Client: The target is a peptidylprolyl isomerase from a Xanthomonadales bacterium, possibly just one domain of it: MAIFINKVEISDEEIGREMQYHPAETREGAWHSAAQSLVIRQLLLQQAANNGLSADDALNSSSQQEEAVIDQLLEQDVKVPQADTATCRRFYDTHQESFIDKESGQRRAFDEVHEQIRGYIHTKAMRVAVAEYIKALSFEAEIKGFDL

The starting nanobody, numbered sequentially along its chain, is: QVQLVESGGGLVQAGGSLRLSCAASGRPLIILQMGWFRQAPGKEREIVGAIILKSGFIYYADSVRGRVTISRDYAQNTVYLQMNSLKPEDTAVYYCAAVSSLKPGDFDFGGFFDYWGQGTQVTVSS

Consultant: All the structures and changes in binding I describe are computed, not measured.

Client: What happens with G26R and R27F in CDR1?

Consultant: This candidate underperforms the starting design in silico. The binder's Gly26 only grazes the target's Tyr21, but Arg27 rests against that tyrosine and forms a salt bridge with the target's Glu18. Phenylalanine cannot supply that charge, which may be the cost, though no reliable pose emerges to check.

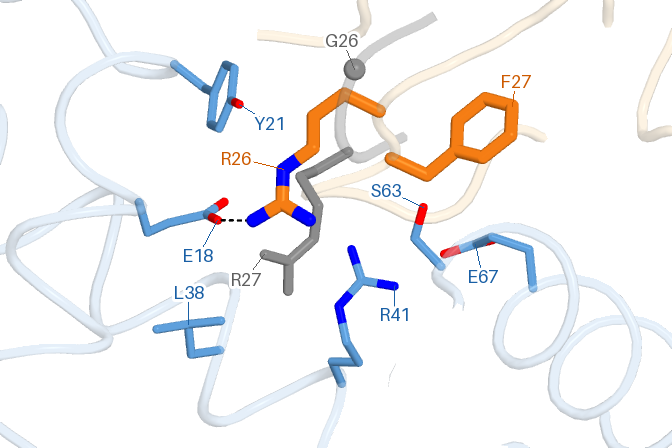
R27F and G26R near the target's Glu18, Tyr21 and Arg41, with old side chains gray, new ones orange and target residues blue. Dashes in these pictures mark polar contacts in a single prediction; some don't hold up in repeat predictions, and the text doesn't count them.

Client: How about L32V in CDR1 with Y59A in CDR2?

Consultant: It is predicted to bind much worse than the start. The binder's Leu32 lies against the target's Met126 and Arg127, while Tyr59 covers the target's Glu115, Gln116 and Gly119. Both replacements are smaller and probably leave gaps, but the new pose is uncertain.

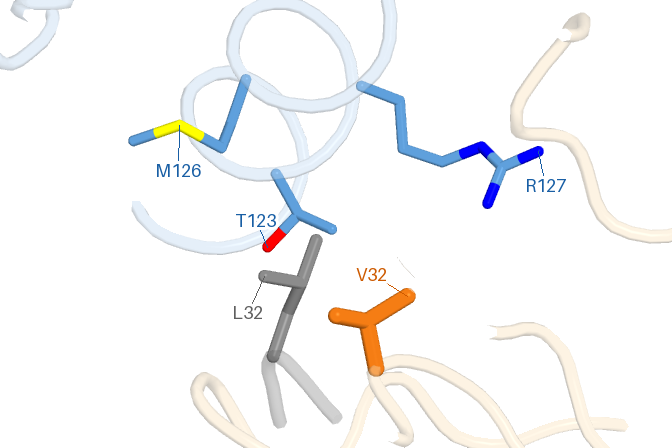
L32V beside the target's Thr123, Met126 and Arg127.

Client: And R27K with V99Y in CDR3?

Consultant: The pair underperforms badly in silico, with no dependable pose. Lysine keeps the charge that faces the target's Glu18 but lacks arginine's flat tip. The binder's Val99 only brushes the target's Thr123 and Arg127, and a tyrosine may not fit there.

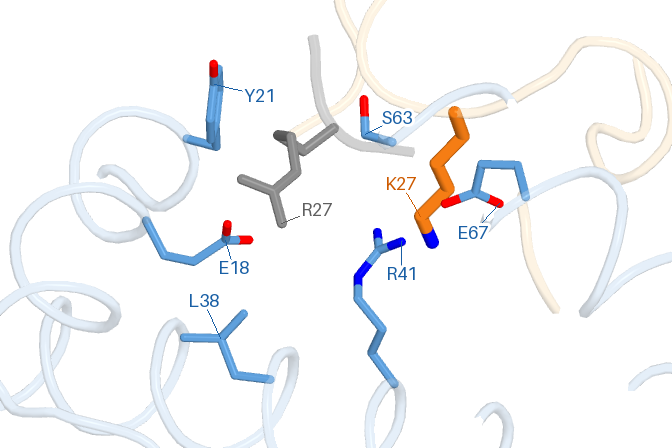
R27K laid onto the earlier pose, near the target's Glu18, Tyr21 and Arg41.

Client: What do K54L and F57L do in CDR2?

Consultant: They are predicted to bind far better than the start, so this candidate becomes the running best. Lys54 touched the target's Met126, and leucine reaches both Met126 and Leu74, a greasy patch that plausibly prefers an uncharged partner. Binder position 57 switches from the target's Arg118 to Gln82. The binder's Ser55 gains a hydrogen bond to the target's His122, while its Lys43 loses a salt bridge to Glu103. Neither mutation can be credited alone.

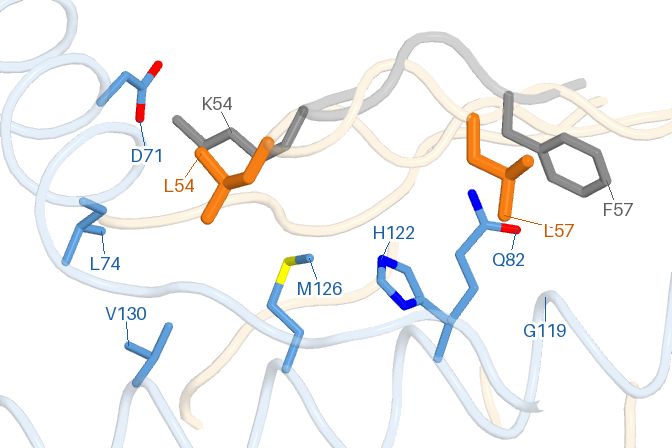
K54L and F57L among the target's Leu74, Gln82, His122 and Met126.

Client: What about S101A and F107G in CDR3?

Consultant: This candidate outperforms the running best in silico, and both mutations carry forward. Binder position 101 skims the target's Arg127 and Val130 either way. Glycine gives up Phe107's packing against the target's Phe91, Ser98, Phe99 and Tyr120, yet keeps the backbone hydrogen bond to Tyr120. The binder's Phe109 now reaches the target's Phe91, and its Ile30 picks up Leu44 and Val130. Perhaps losing the ring lets the loops settle more closely.

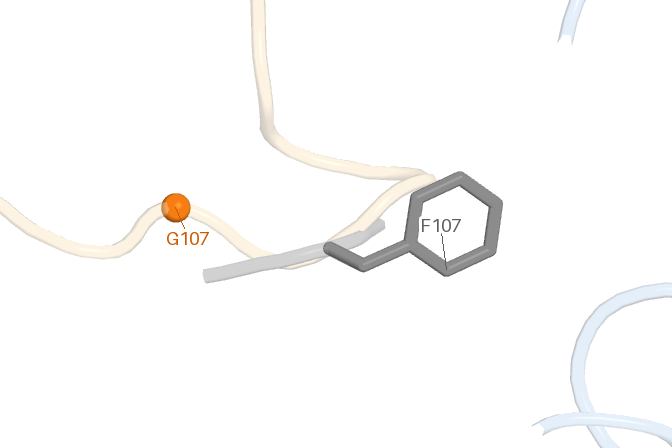
F107G, with the old binder laid onto the new pose and no target residue close enough to draw.

Client: Suppose we add S55L and D106Q?

Consultant: Predicted binding is much worse, and the pose is unresolved. Leucine cannot make Ser55's hydrogen bond to the target's His122 and needs more room. The binder's Asp106 had no stable contact, so I suspect position 55, without being able to separate the two.

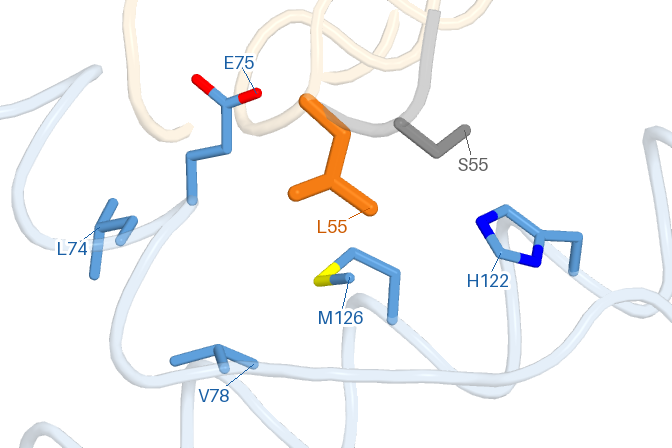
S55L near the target's Leu74, His122 and Met126.

Client: How do R27V and L32I fare?

Consultant: They underperform in silico. Valine loses Arg27's salt bridge to the target's Glu18 and its hydrogen bond to Ser63. Where Leu32 spanned the target's Thr123, Met126 and Arg127, isoleucine holds only Arg127, suggesting that shape matters as well as greasiness. The binder's Leu29, Ile30 and Ile52 also lose some packing.

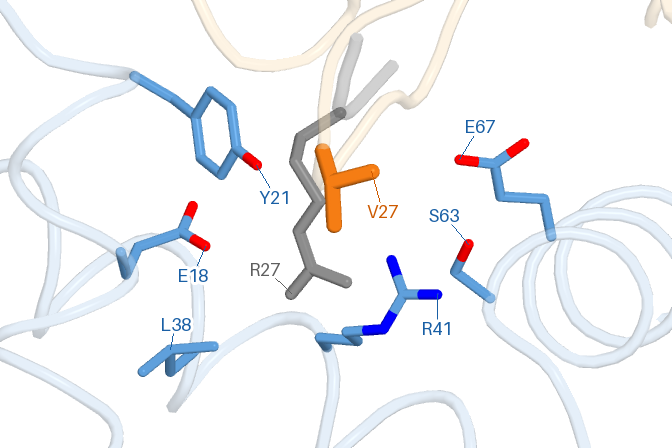
R27V near the target's Glu18, Tyr21 and Ser63.

Client: And I30V with L32R, both in CDR1?

Consultant: That combination is predicted to bind far worse, and it yields no trustworthy pose. The binder's Ile30 nestles among the target's Leu44, Leu74 and Val130, which shorter valine may struggle to reach. Arginine at binder position 32 would also bring a positive charge beside the target's Arg127.

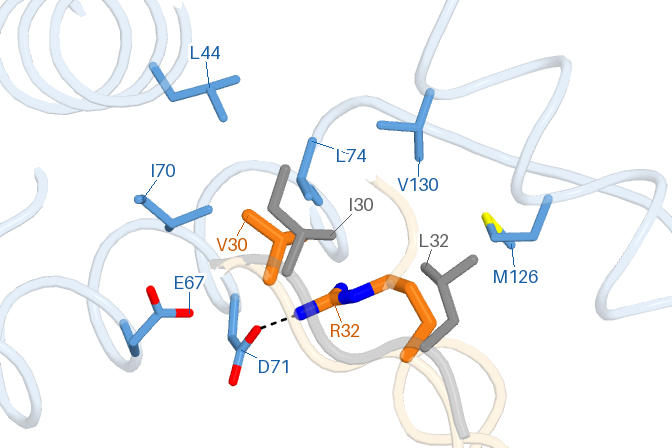
I30V and L32R near the target's Leu44, Leu74, Met126 and Val130.

Client: What comes of Q33E in CDR1 and D106P in CDR3?

Consultant: The candidate is predicted to bind better and becomes the running best. Glutamate keeps Gln33's hydrogen bond and packing with the target's Thr123, and binder position 106 still has no lasting contact. The only addition is the binder's Gln1 touching the target's Pro23, so the contacts hardly explain the gain. Proline might stiffen the loop, but that is conjecture.

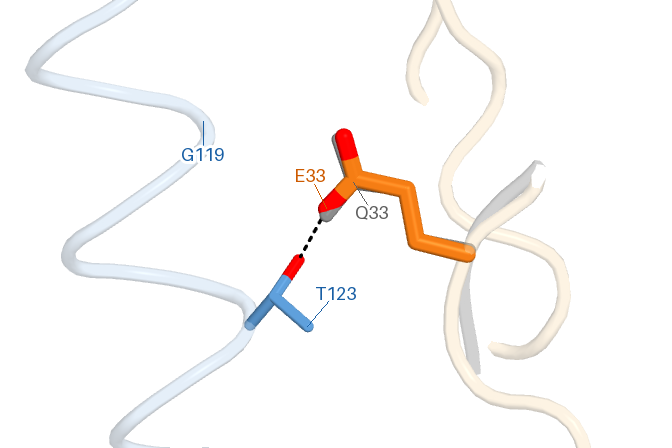
Q33E beside the target's Gly119 and Thr123.

Client: What if R27K is paired with L102F in CDR3?

Consultant: In silico, it underperforms the running best. Lysine retains the salt bridge to the target's Glu18 but drops the hydrogen bond to Ser63. Phenylalanine keeps Leu102's contact with the target's Ile40 and adds Ile134, while the binder's Ile30 loses Val130. Charge alone may not be enough at position 27.

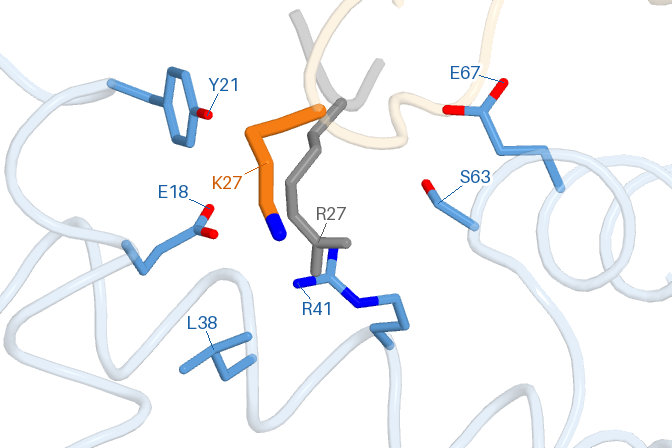
R27K near the target's Glu18, Tyr21 and Ser63.

Client: How about L53Y and Y59L in CDR2?

Consultant: They are predicted to bind worse. Binder position 53 stays marginal, grazing the target's Asp71 instead of Glu75. Leucine at 59 keeps the target's Glu115 but loses Gln116 and Gly119, a helix surface that a broad ring probably covers better. The binder's Arg27 also loses its bond to the target's Ser63, and new contacts elsewhere do not appear to compensate.

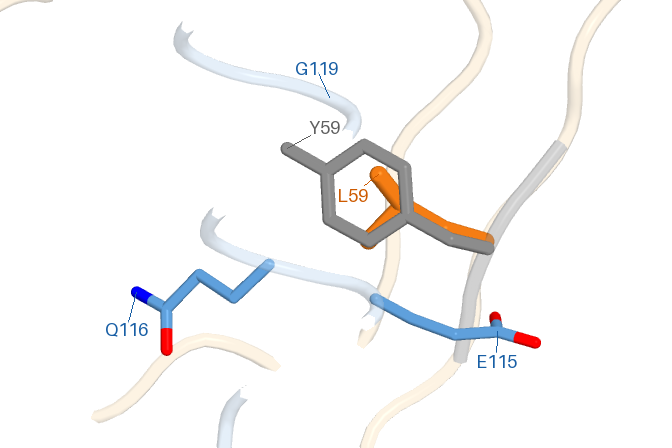
Y59L beside the target's Glu115, Gln116 and Gly119.

Client: And I52M with Y59P in the same loop?

Consultant: This one underperforms by a wide margin in silico, with no credible pose. The binder's Ile52 fits against the target's Gly119 and His122, where flexible methionine may sit less snugly. Proline removes Tyr59's ring and could distort the binder's strand.

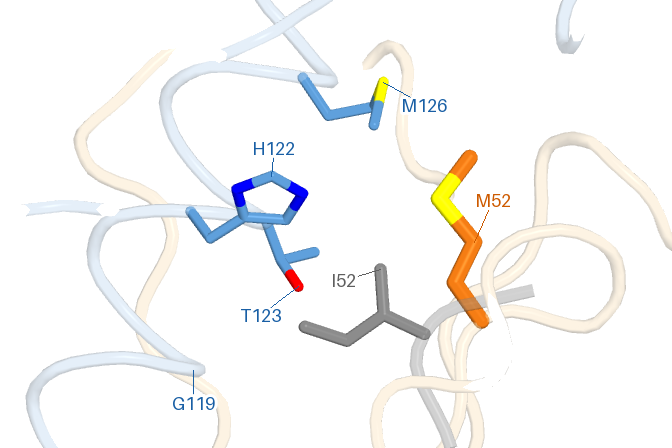
I52M laid onto the earlier pose, near the target's Gly119, His122 and Met126.

Client: What do you see for L32F and L53V?

Consultant: Much worse predicted binding. Phenylalanine at 32 trades the target's Thr123 for Val130, which the binder's Ile30 loses, as though the ring displaces its neighbor. Valine gives up Leu53's faint touch on the target's Glu75. Two framework links go too: the binder's Arg65 to the target's Glu115, and its Asn77 to Glu67.

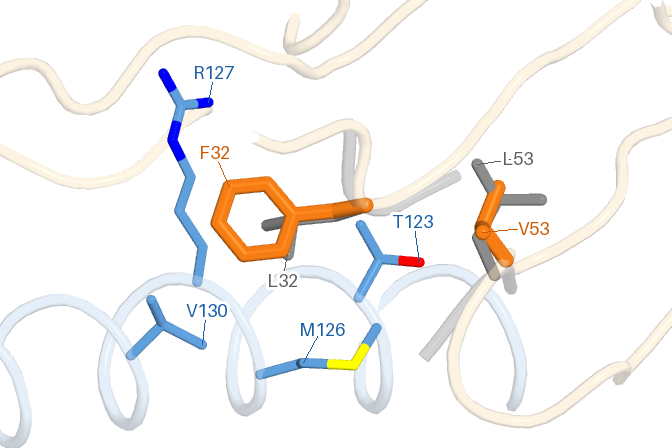
L32F and L53V, shown with the target's Thr123, Met126, Arg127 and Val130.

Client: How do L32Q and V99E compare?

Consultant: They underperform heavily in silico. The binder's Leu32 and Val99 both press on the target's Thr123, with Leu32 also covering Met126 and Arg127. Burying polar groups there is probably costly, even with a positive arginine nearby, though the pose is too uncertain to say.

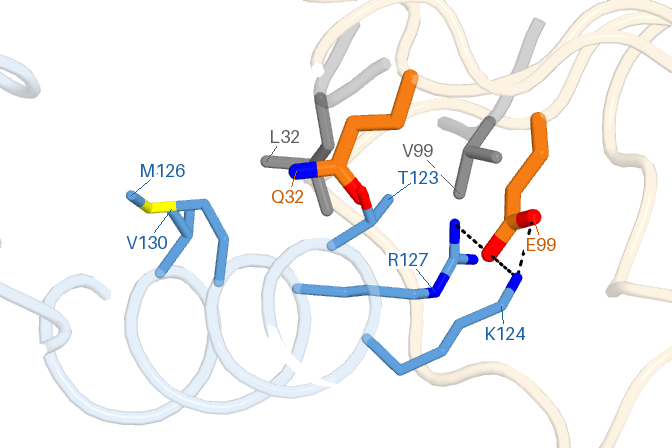
L32Q and V99E near the target's Thr123, Met126 and Arg127.

Client: What about L102F with D108R, both in CDR3?

Consultant: The candidate is predicted to bind far worse. Phenylalanine touches the target's Ile40 as leucine did, and arginine loses Asp108's slight contact with the target's Tyr120. The binder's Ile30 comes away from the target's Leu44 and Val130. Both L102F candidates cost Ile30 some packing, so the ring may be disturbing that patch.

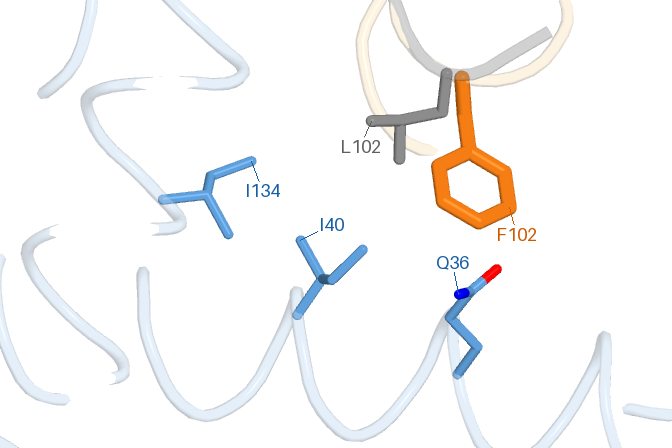
L102F near the target's Gln36, Ile40 and Ile134.

Client: And G26S with S100M?

Consultant: Predicted binding is about the same, so the running best stays. Binder position 26 still only brushes the target's Tyr21. Position 100 hydrogen-bonds to the target's Arg127 through its backbone, which methionine does equally well. The binder's Asp114 loses its salt bridge to that arginine, with no evident net cost.

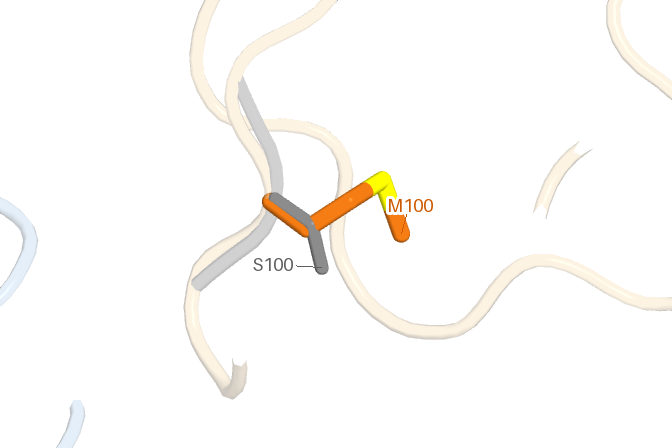
S100M, with no target residue close enough to draw.

Client: What happens with I52F and S55A?

Consultant: They underperform sharply in silico. Phenylalanine keeps the target's Gly119 but loses His122, and alanine touches His122 without serine's hydrogen bond. The binder's Tyr59 also slips off the target's Gly119, and its Arg27 loses Ser63. A looser hold on the histidine is a plausible cause.

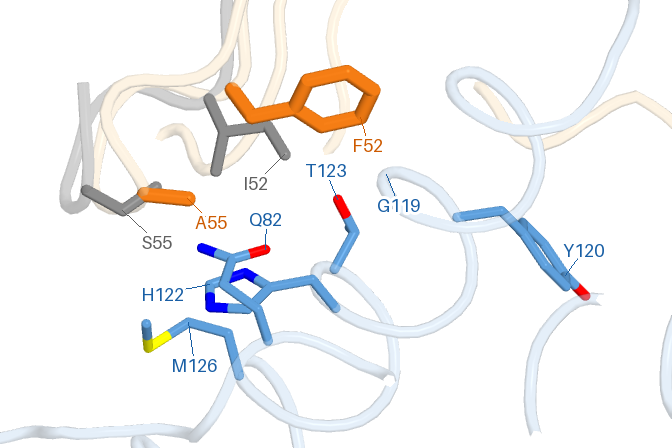
I52F and S55A near the target's Gly119, His122 and Met126.

Client: Which design is best overall?

Consultant: The one carrying Q33E, K54L, F57L, S101A, D106P and F107G. It is predicted to bind far better than the start, with a confidently modelled interface.

Its sequence is: QVQLVESGGGLVQAGGSLRLSCAASGRPLIILEMGWFRQAPGKEREIVGAIILLSGLIYYADSVRGRVTISRDYAQNTVYLQMNSLKPEDTAVYYCAAVSALKPGPGDFGGFFDYWGQGTQVTVSS

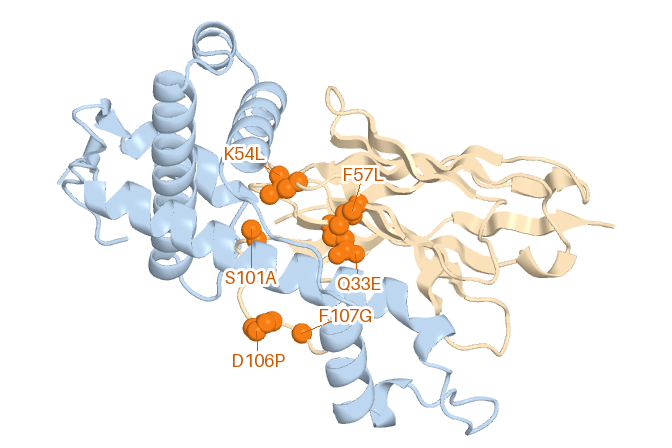
The whole final complex, with the target pale blue, the binder pale orange and side chains that differ from the start as orange spheres.

Client: So what does this target want from a binder?

Consultant: The predictions favor close-fitting aliphatic side chains on its hydrophobic helical surfaces. That means binder Ile30 against the target's Leu44, Leu74 and Val130, Leu54 against Leu74 and Met126, and Leu32 across Thr123, Met126 and Arg127. Aromatic rings suit binder position 59, over the target's Glu115 to Gly119, and positions 109 and 112, around Tyr120, although those two were never varied. Position 107 can do without its ring.

Among polar contacts, they favor binder Arg27 for the target's Glu18 and Ser63, Ser55 beside Ile52 for His122, and a hydrogen-bonding residue at 33 for Thr123. They disfavor reshaping Leu32 or Ile52, replacing Arg27 or Ser55, shrinking Tyr59, and putting bulky or charged residues at 99 or phenylalanine at 102. Since the mutations all come in pairs, each single-position preference remains an inference.